A tyrosine on a helix of ArsD, the arsenical resistance operon trans-acting repressor from Trichococcus, was met by three heavy-chain side chains of the starting antibody Fv. Hydrophobic residues lay close by, with several glutamates earlier in the sequence. Every structure here was modeled, and every verdict on binding was a prediction drawn from the modeled interface, not a measurement.

Target sequence: MDIEYYVFDKTNAQSEKVEVAIEIMRSLSMYKDLFKDSNNYFLYSLKHSQKEFKENKDVWNLIETHGMDILPVVCIDKKIYKTKDVLSVEEMGALTNSAISYQIDDTSS

Starting Fv: VH: QVQLQESGPGLVKPSQTLSLTCSFSGFSLSIRGMAVGWIRQPSGKGLEWLAHILWNDSKTYNPSLKSRLTISKDTSKNQVSLKITSVTAADTAVYFCAHFPRVMGAFVYWGQGTLVTVSS VL: DIQMTQSTSSLSASVGDRVTITCRASQSINKYLNWYQQKPGKAVKLLIYYSNRLISGVPSRFSGSGSGTDYTLTISSLQQEDFATYFCQQGSRSRITFGQGTKLEIK

The two are predicted to dock like this:
Amino acid sequence: MDIEYYVFDKTNAQSEKVEVAIEIMRSLSMYKDLFKDSNNYFLYSLKHSQKEFKENKDVWNLIETHGMDILPVVCIDKKIYKTKDVLSVEEMGALTNSAISYQIDDTSS
Amino acid sequence: QVQLQESGPGLVKPSQTLSLTCSFSGFSLSIRGMAVGWIRQPSGKGLEWLAHILWNDSKTYNPSLKSRLTISKDTSKNQVSLKITSVTAADTAVYFCAHFPRVMGAFVYWGQGTLVTVSS
Amino acid sequence: DIQMTQSTSSLSASVGDRVTITCRASQSINKYLNWYQQKPGKAVKLLIYYSNRLISGVPSRFSGSGSGTDYTLTISSLQQEDFATYFCQQGSRSRITFGQGTKLEIK
């Protein structure tokens, strides 16, 4: 399964949800061989991935017609899956059959 | 490939401060979600977690040892340091550092360990 | 903090035996339970994470199970190279705790 995120660079405020989703995707990609994970993970930003944005005609058309507010966009197997949102921890785990130990409750001080 | 290596003094006298350094490669603490932890093992005994430090400088300590522990990082050098003050013979152990990505909640790669002996 | 208990500190077995090592948490840890192998003079290795997920390169004779507070590591047919100490560790909380370890010895 190919999972692609099309995201803003630093110029727009990103929610904590988006930052967590990017962290999880990068971590799954970094450790995919360790986990025996057959999925492929791609993170594209406008500043660093202009070619990839333009080559995905469905994503590029959404940007041209709806503006940058359509981001983030999630594609699964080259098909748009979500707009203006990312995968939750639960969605990512279910789609990729990954065990994700992400805890938000930080009690250290 | 991720690799970690501990370095330490080998021998420390009681009441002194033990200083340890973990040097690593294959990841950077500039990357969101990356962390390094310290674990020790006295001879013939179990593993005891001491502390870990995240990419954003968030730190968590073993509460039974917190008053004596200081963890810090130098991201540009790919190093994490641990200090243990006021050491006694009970601090004699093999000290390990390990890669602890937040999303796993596990120590996925370990150093070989370094023995520290506290002796007069 | 969550206490992790491995009730058996030492276990004797023969090559070919089925071996089960148990680990109990003082509170539910929702499968955030990891297993490690340590051989004398060797670095510690992660074997299993999230109760039952094998790390790449770990032989298929190793398996994990459990939920809530009760977890097990099973070796279906013990091999000479499996002679080691096995530790469980909870990753459910930011403050990490390990079980005391179970040393697996050859008869």

The prefixes H: and L: mark the binder's heavy and light chains, and unprefixed residues belong to ArsD. Numbering is sequential along each chain.

Trial 1 combined H:G33H with H:K59H and scored below the starting design. The histidine in CDR-H1 leaned against Glu23, which glycine had only grazed, while H:Arg102 lost its salt bridge to that glutamate. Crowding may have disturbed the charge pair. Position H:59 made no lasting contact in either form.

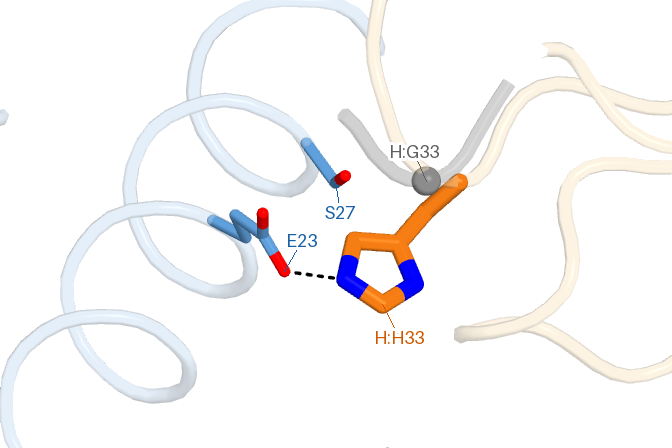
H:G33H beside Glu23 and Ser27, with the old side chain gray, the new one orange and target residues blue. Here and below, any dashes link polar atoms that lie close in one sampled model; the discussion ignores those that don't recur across predictions.

Trial 2 tried H:H99V, H:R102I and L:Y32T, which were predicted to impair binding severely. No reliable pose emerged. The original residues had hydrogen-bonded to Tyr31, engaged Glu23 and Tyr102, and rested against Ser101, respectively. Valine and isoleucine cannot supply those polar bonds, a plausible cost.

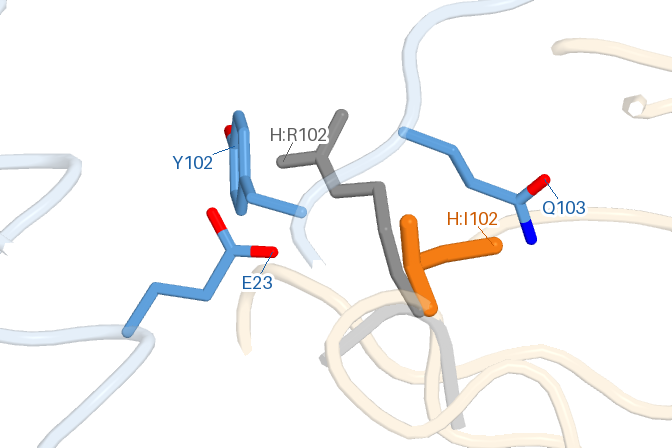
H:R102I with Glu23, Tyr102 and Gln103.

In trial 3, H:V103L, L:Y32G and L:I55F were strongly disfavored by the calculation. H:Val103 had fitted against Ile24 and Ser27, L:Tyr32 against Ser101, and L:Ile55 against Leu34. Enlarging two side chains and removing another may have spoiled the fit, but the model was too uncertain to show how.

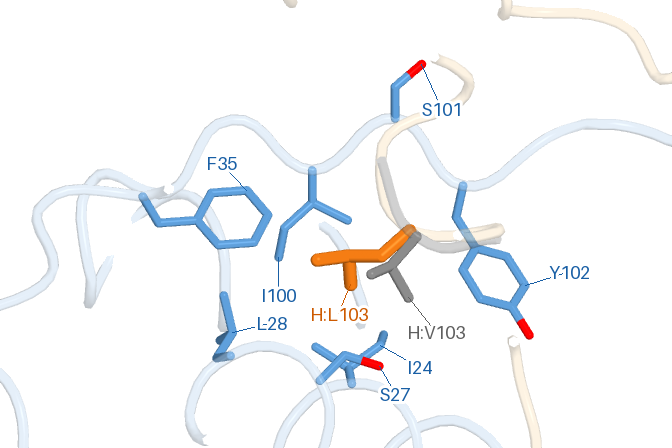
H:V103L among Ile24, Ser27, Leu28 and Ile100.

Trial 4 made the single substitution H:R32I, and predicted affinity was higher. This CDR-H1 arginine had formed salt bridges with Glu16 and Glu23. Isoleucine instead lay against Ile22, Glu23 and Arg26, while H:Trp55 and H:Val103 gained contact with Glu23, and H:Val108 with Phe35. Even charged residues offer nonpolar stems, and the added packing apparently outweighed the lost bridges. This became the running best.

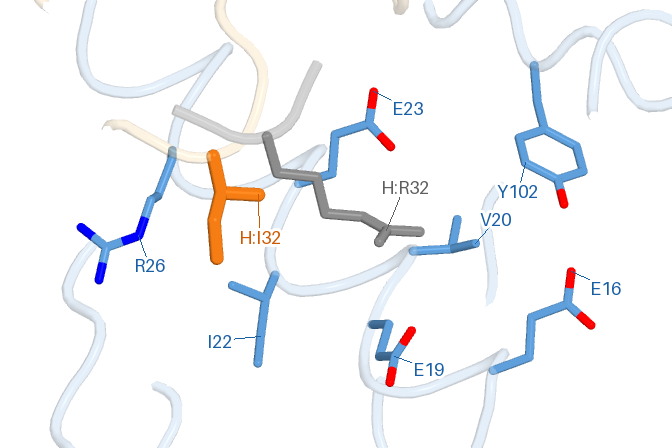
H:R32I near Glu16, Glu19, Ile22, Glu23 and Arg26.

Trial 5 added H:V103K, L:R53S and L:I55Y and scored far below the running best. The Fv could not be placed with confidence. Lysine would have brought a charge beside hydrophobic Ile24, serine was probably too short to keep arginine's hydrogen bonds to Asn97, and tyrosine may have crowded Leu34 and Phe35.

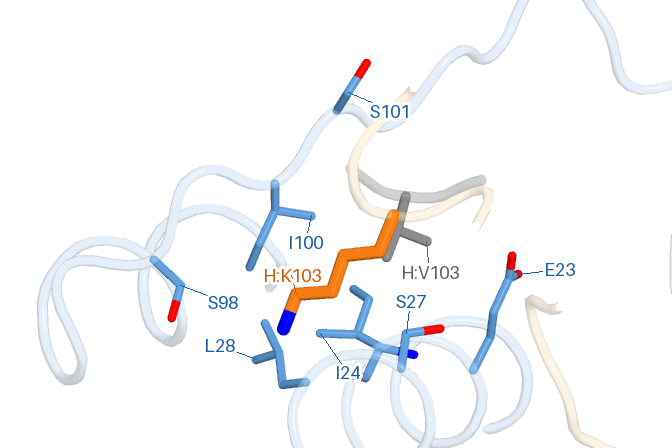
H:V103K laid onto the earlier design's pose, near Glu23, Ile24, Leu28 and Ile100.

H:G105A, L:Y49F and L:R53L, in trial 6, were predicted to destabilize the complex greatly. Phenylalanine at framework position L:49 still touched Phe35 but lacked the hydroxyl that had bonded to its backbone. Leucine in CDR-L2 exchanged the hydrogen bonds to Asn97 for contact with Ala99. The CDR-H3 alanine reached Gln103, while H:Val108 left Leu34 and Phe35. Lost polar anchors or a shifted loop could each have contributed.

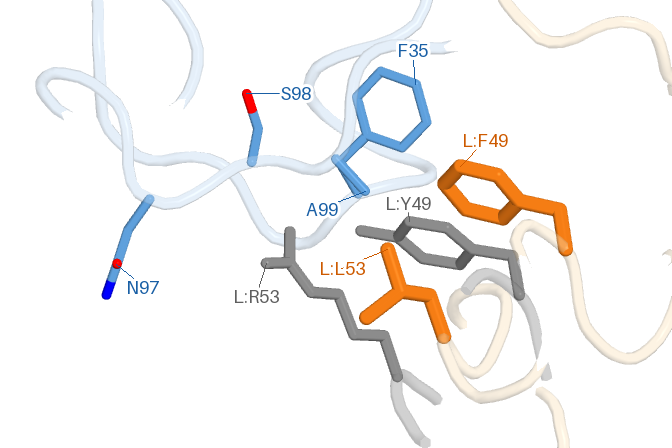
L:Y49F and L:R53L with Phe35, Asn97, Ser98 and Ala99.

Trial 7 introduced H:V103Q, L:S56E and L:G91N, and predicted affinity was lower. Glutamine retained contact with Ile24 and added a hydrogen bond to Ser27, glutamate kept serine's contacts with Leu34 and Lys36, and asparagine bonded to Ser101 as the glycine backbone had. Apart from some lost packing on Glu23 and Asn97, the contacts offered little explanation.

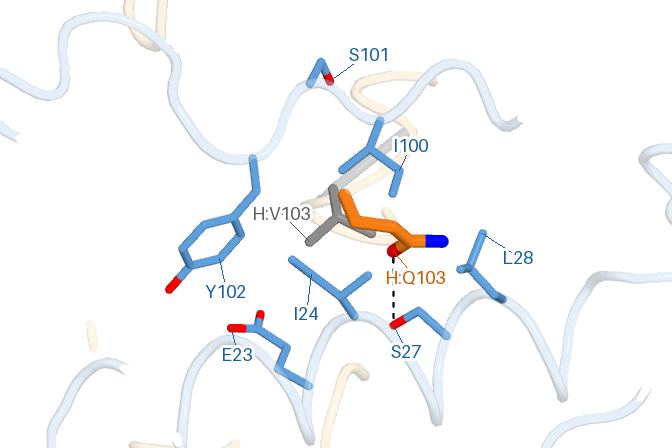
H:V103Q with Ile24, Ser27, Leu28 and Ser101.

Trial 8 paired the reversion H:I32R with H:M104H and was predicted to improve binding. Arginine recovered its bridges to Glu16 and Glu23. In CDR-H3, methionine had touched Leu28 and Phe35, whereas histidine nestled against Ser27, Tyr31 and Phe35 and hydrogen-bonded to Ser27. A polar ring seemed well suited to this mixture of aromatic and hydroxyl groups. The new running best differed from the start only by H:M104H, so its advantage over the start belonged to the histidine.

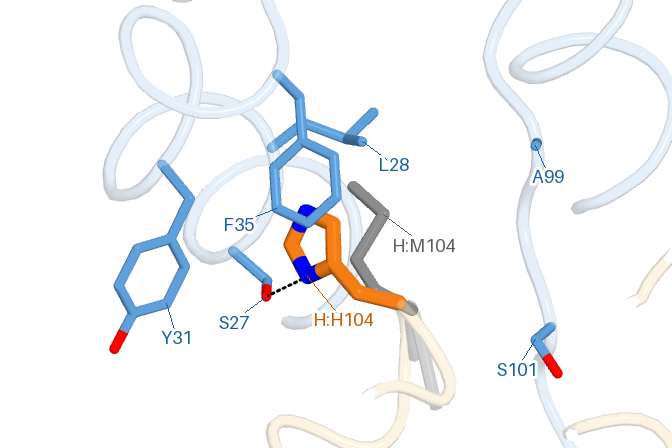
H:M104H among Ser27, Leu28, Tyr31 and Phe35.

In trial 9, H:T60I left predicted affinity essentially unchanged. The CDR-H2 threonine had no persistent partner, and isoleucine merely brushed Asp106, suggesting a peripheral position. The substitution was not kept.

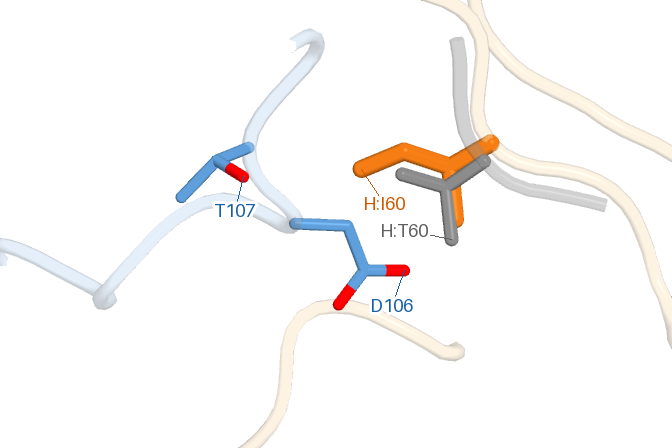
H:T60I near Asp106 and Thr107.

Trial 10 brought together H:R32I, H:T60I and H:V108P, and the calculation strongly disfavored them. The salt bridges from H:32 disappeared, proline kept valine's contact with Leu34 but not Phe35, and H:His104 lost its Ser27 bond and Tyr31 contact. Since both isoleucines had been tolerated separately, suspicion fell on proline constraining CDR-H3, though it was never tested alone.

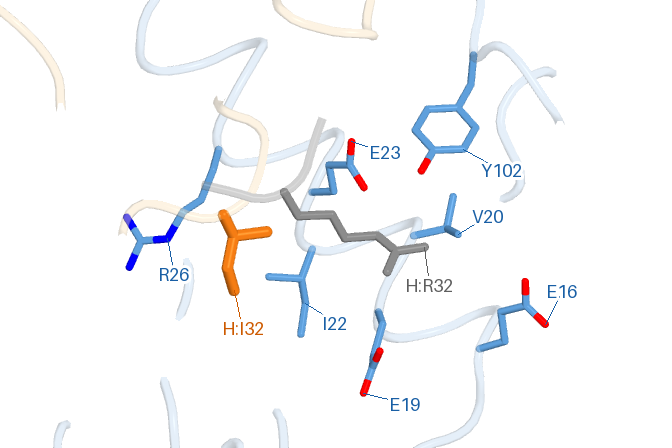
H:R32I with Glu16, Ile22, Glu23 and Arg26.

Trial 11, H:R32I with H:G105S, scored far below the running best. Serine hydrogen-bonded to Ser101, which glycine had only skimmed. However, H:Arg102 lost its bonds to Glu23 and Tyr102, so with H:Arg32 also gone, Glu23 lost both salt bridges. A side chain at H:105 may have rearranged the loop, or isoleucine may have been less suitable alongside H:His104.

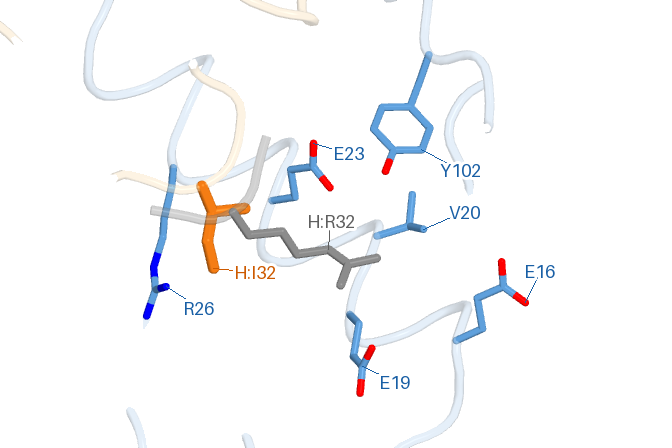
H:R32I with Glu16, Glu19, Glu23 and Tyr102.

Trial 12 tested H:P101L, which scored about level with the running best. Proline had touched Tyr31, and leucine extended that CDR-H3 contact to Phe35. Meanwhile H:Arg32 lost its bridges to Glu16 and Glu23, perhaps canceling the benefit. The running best stayed as it was.

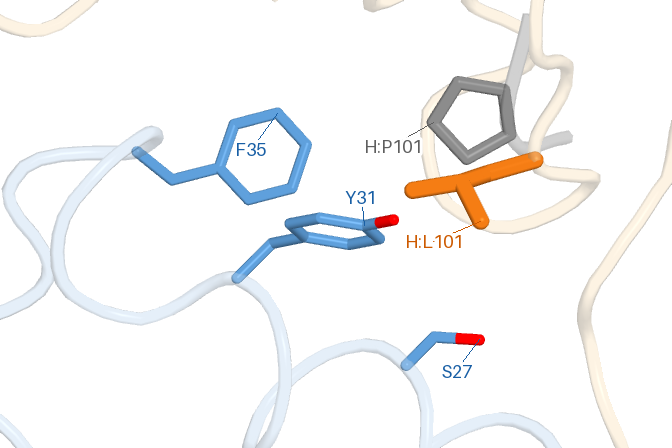
H:P101L beside Ser27, Tyr31 and Phe35.

In trial 13, H:P101L with L:G91S and L:R93T was favored by the calculation. Leucine now spanned Ser27, Tyr31 and Phe35, H:Trp55 met Glu23, and the H:His104 backbone bonded to Ser101, although H:Arg32 again gave up those two bridges. In CDR-L3, serine lost glycine's backbone bond to Ser101, and threonine, like arginine before it, scarcely reached Gln103. Because leucine alone had been neutral, one or both light-chain substitutions presumably helped indirectly, perhaps by adjusting how the loops sat. All three were carried forward.

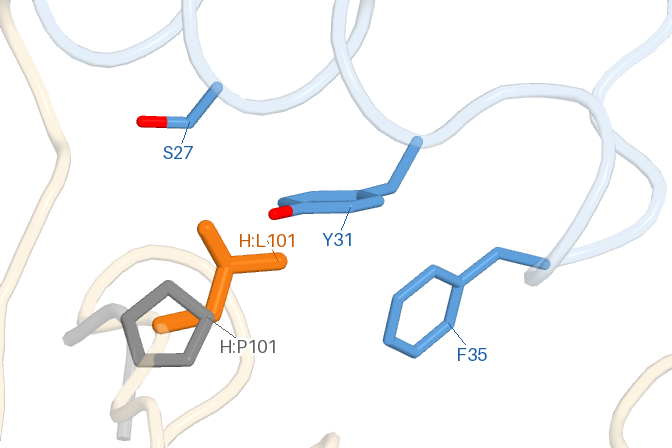
H:P101L with Ser27, Tyr31 and Phe35.

Trial 14 applied H:M34Y and L:R53N, and predicted affinity was much lower. Tyrosine preserved methionine's contacts with Met30 and Tyr31, but the short asparagine lost all of arginine's hold on Asn97 and Ala99. That loss was the more visible explanation, although the bulkier tyrosine could also have contributed.

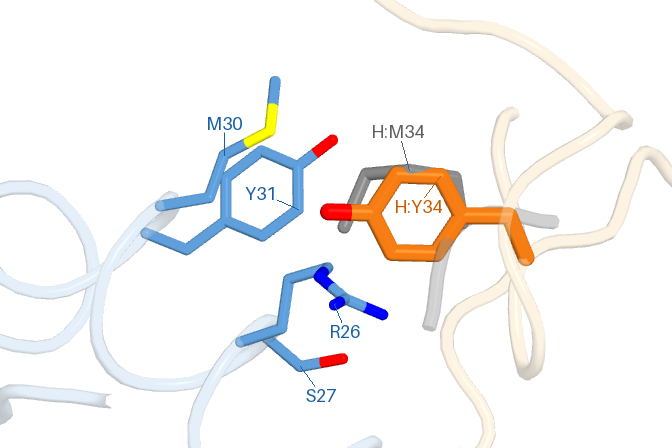
H:M34Y near Arg26, Ser27, Met30 and Tyr31.

Trial 15 made the reversion H:H104M, which was predicted to impair binding sharply. Methionine still touched Phe35, but the backbone bond to Ser101 vanished and H:Leu101 drew away from Ser27. Histidine had no Ser27 hydrogen bond in this running best, so its value probably lay at least partly in how its ring seated the loop.

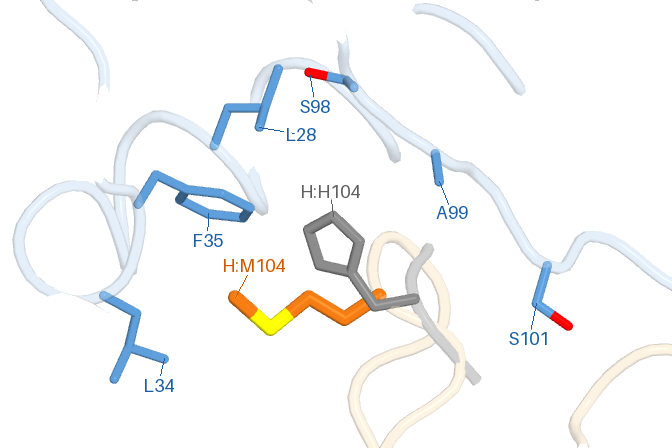
H:H104M among Leu28, Phe35, Ala99 and Ser101.

The overall best was therefore the design from trial 13, carrying H:P101L, H:M104H, L:G91S and L:R93T. It scored far above the start, and its interface was modeled with confidence.

Final Fv: VH: QVQLQESGPGLVKPSQTLSLTCSFSGFSLSIRGMAVGWIRQPSGKGLEWLAHILWNDSKTYNPSLKSRLTISKDTSKNQVSLKITSVTAADTAVYFCAHFLRVHGAFVYWGQGTLVTVSS VL: DIQMTQSTSSLSASVGDRVTITCRASQSINKYLNWYQQKPGKAVKLLIYYSNRLISGVPSRFSGSGSGTDYTLTISSLQQEDFATYFCQQSSTSRITFGQGTKLEIK

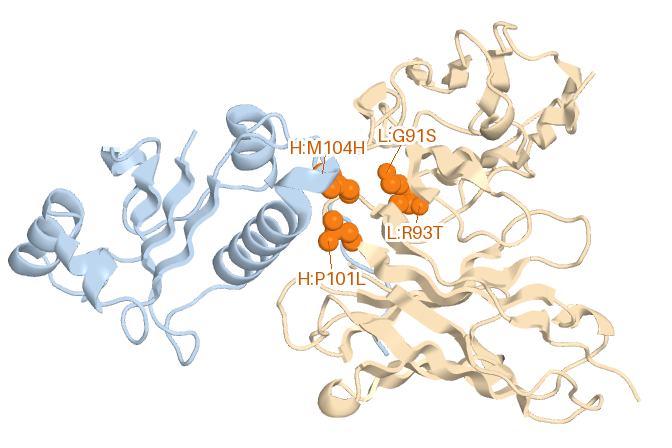
The final complex, with ArsD pale blue, the binder pale orange and side chains that differ from the start as orange spheres.

The predictions favored a binder whose CDR-H3 fitted closely between the Tyr31 helix and the loop around Ser101. Histidine at H:104, against Phe35, had the clearest support. Around it, the preferred design used H:His99 to hydrogen-bond to Tyr31, H:Arg102 to engage Glu23 and Tyr102, and compact, nonpolar H:Val103 against Ile24, Leu28 and Ile100. Leucine at H:101 was favored only together with the CDR-L3 substitutions. Modest hydrophobic side chains at H:108 and L:55 covered Leu34 and Phe35, while the hydroxyl of L:Tyr49 and the long side chain of L:Arg53 reached the target's backbone.

Position H:60 tolerated either threonine or isoleucine, and H:32 accepted charge or nonpolar packing depending on context. The calculation disfavored every combination that enlarged H:Val103, shortened L:Arg53, gave H:Gly105 a side chain or broke the bridge from H:Arg102 to Glu23. None of those changes was isolated, but they were the ones the predictions most consistently suggested avoiding.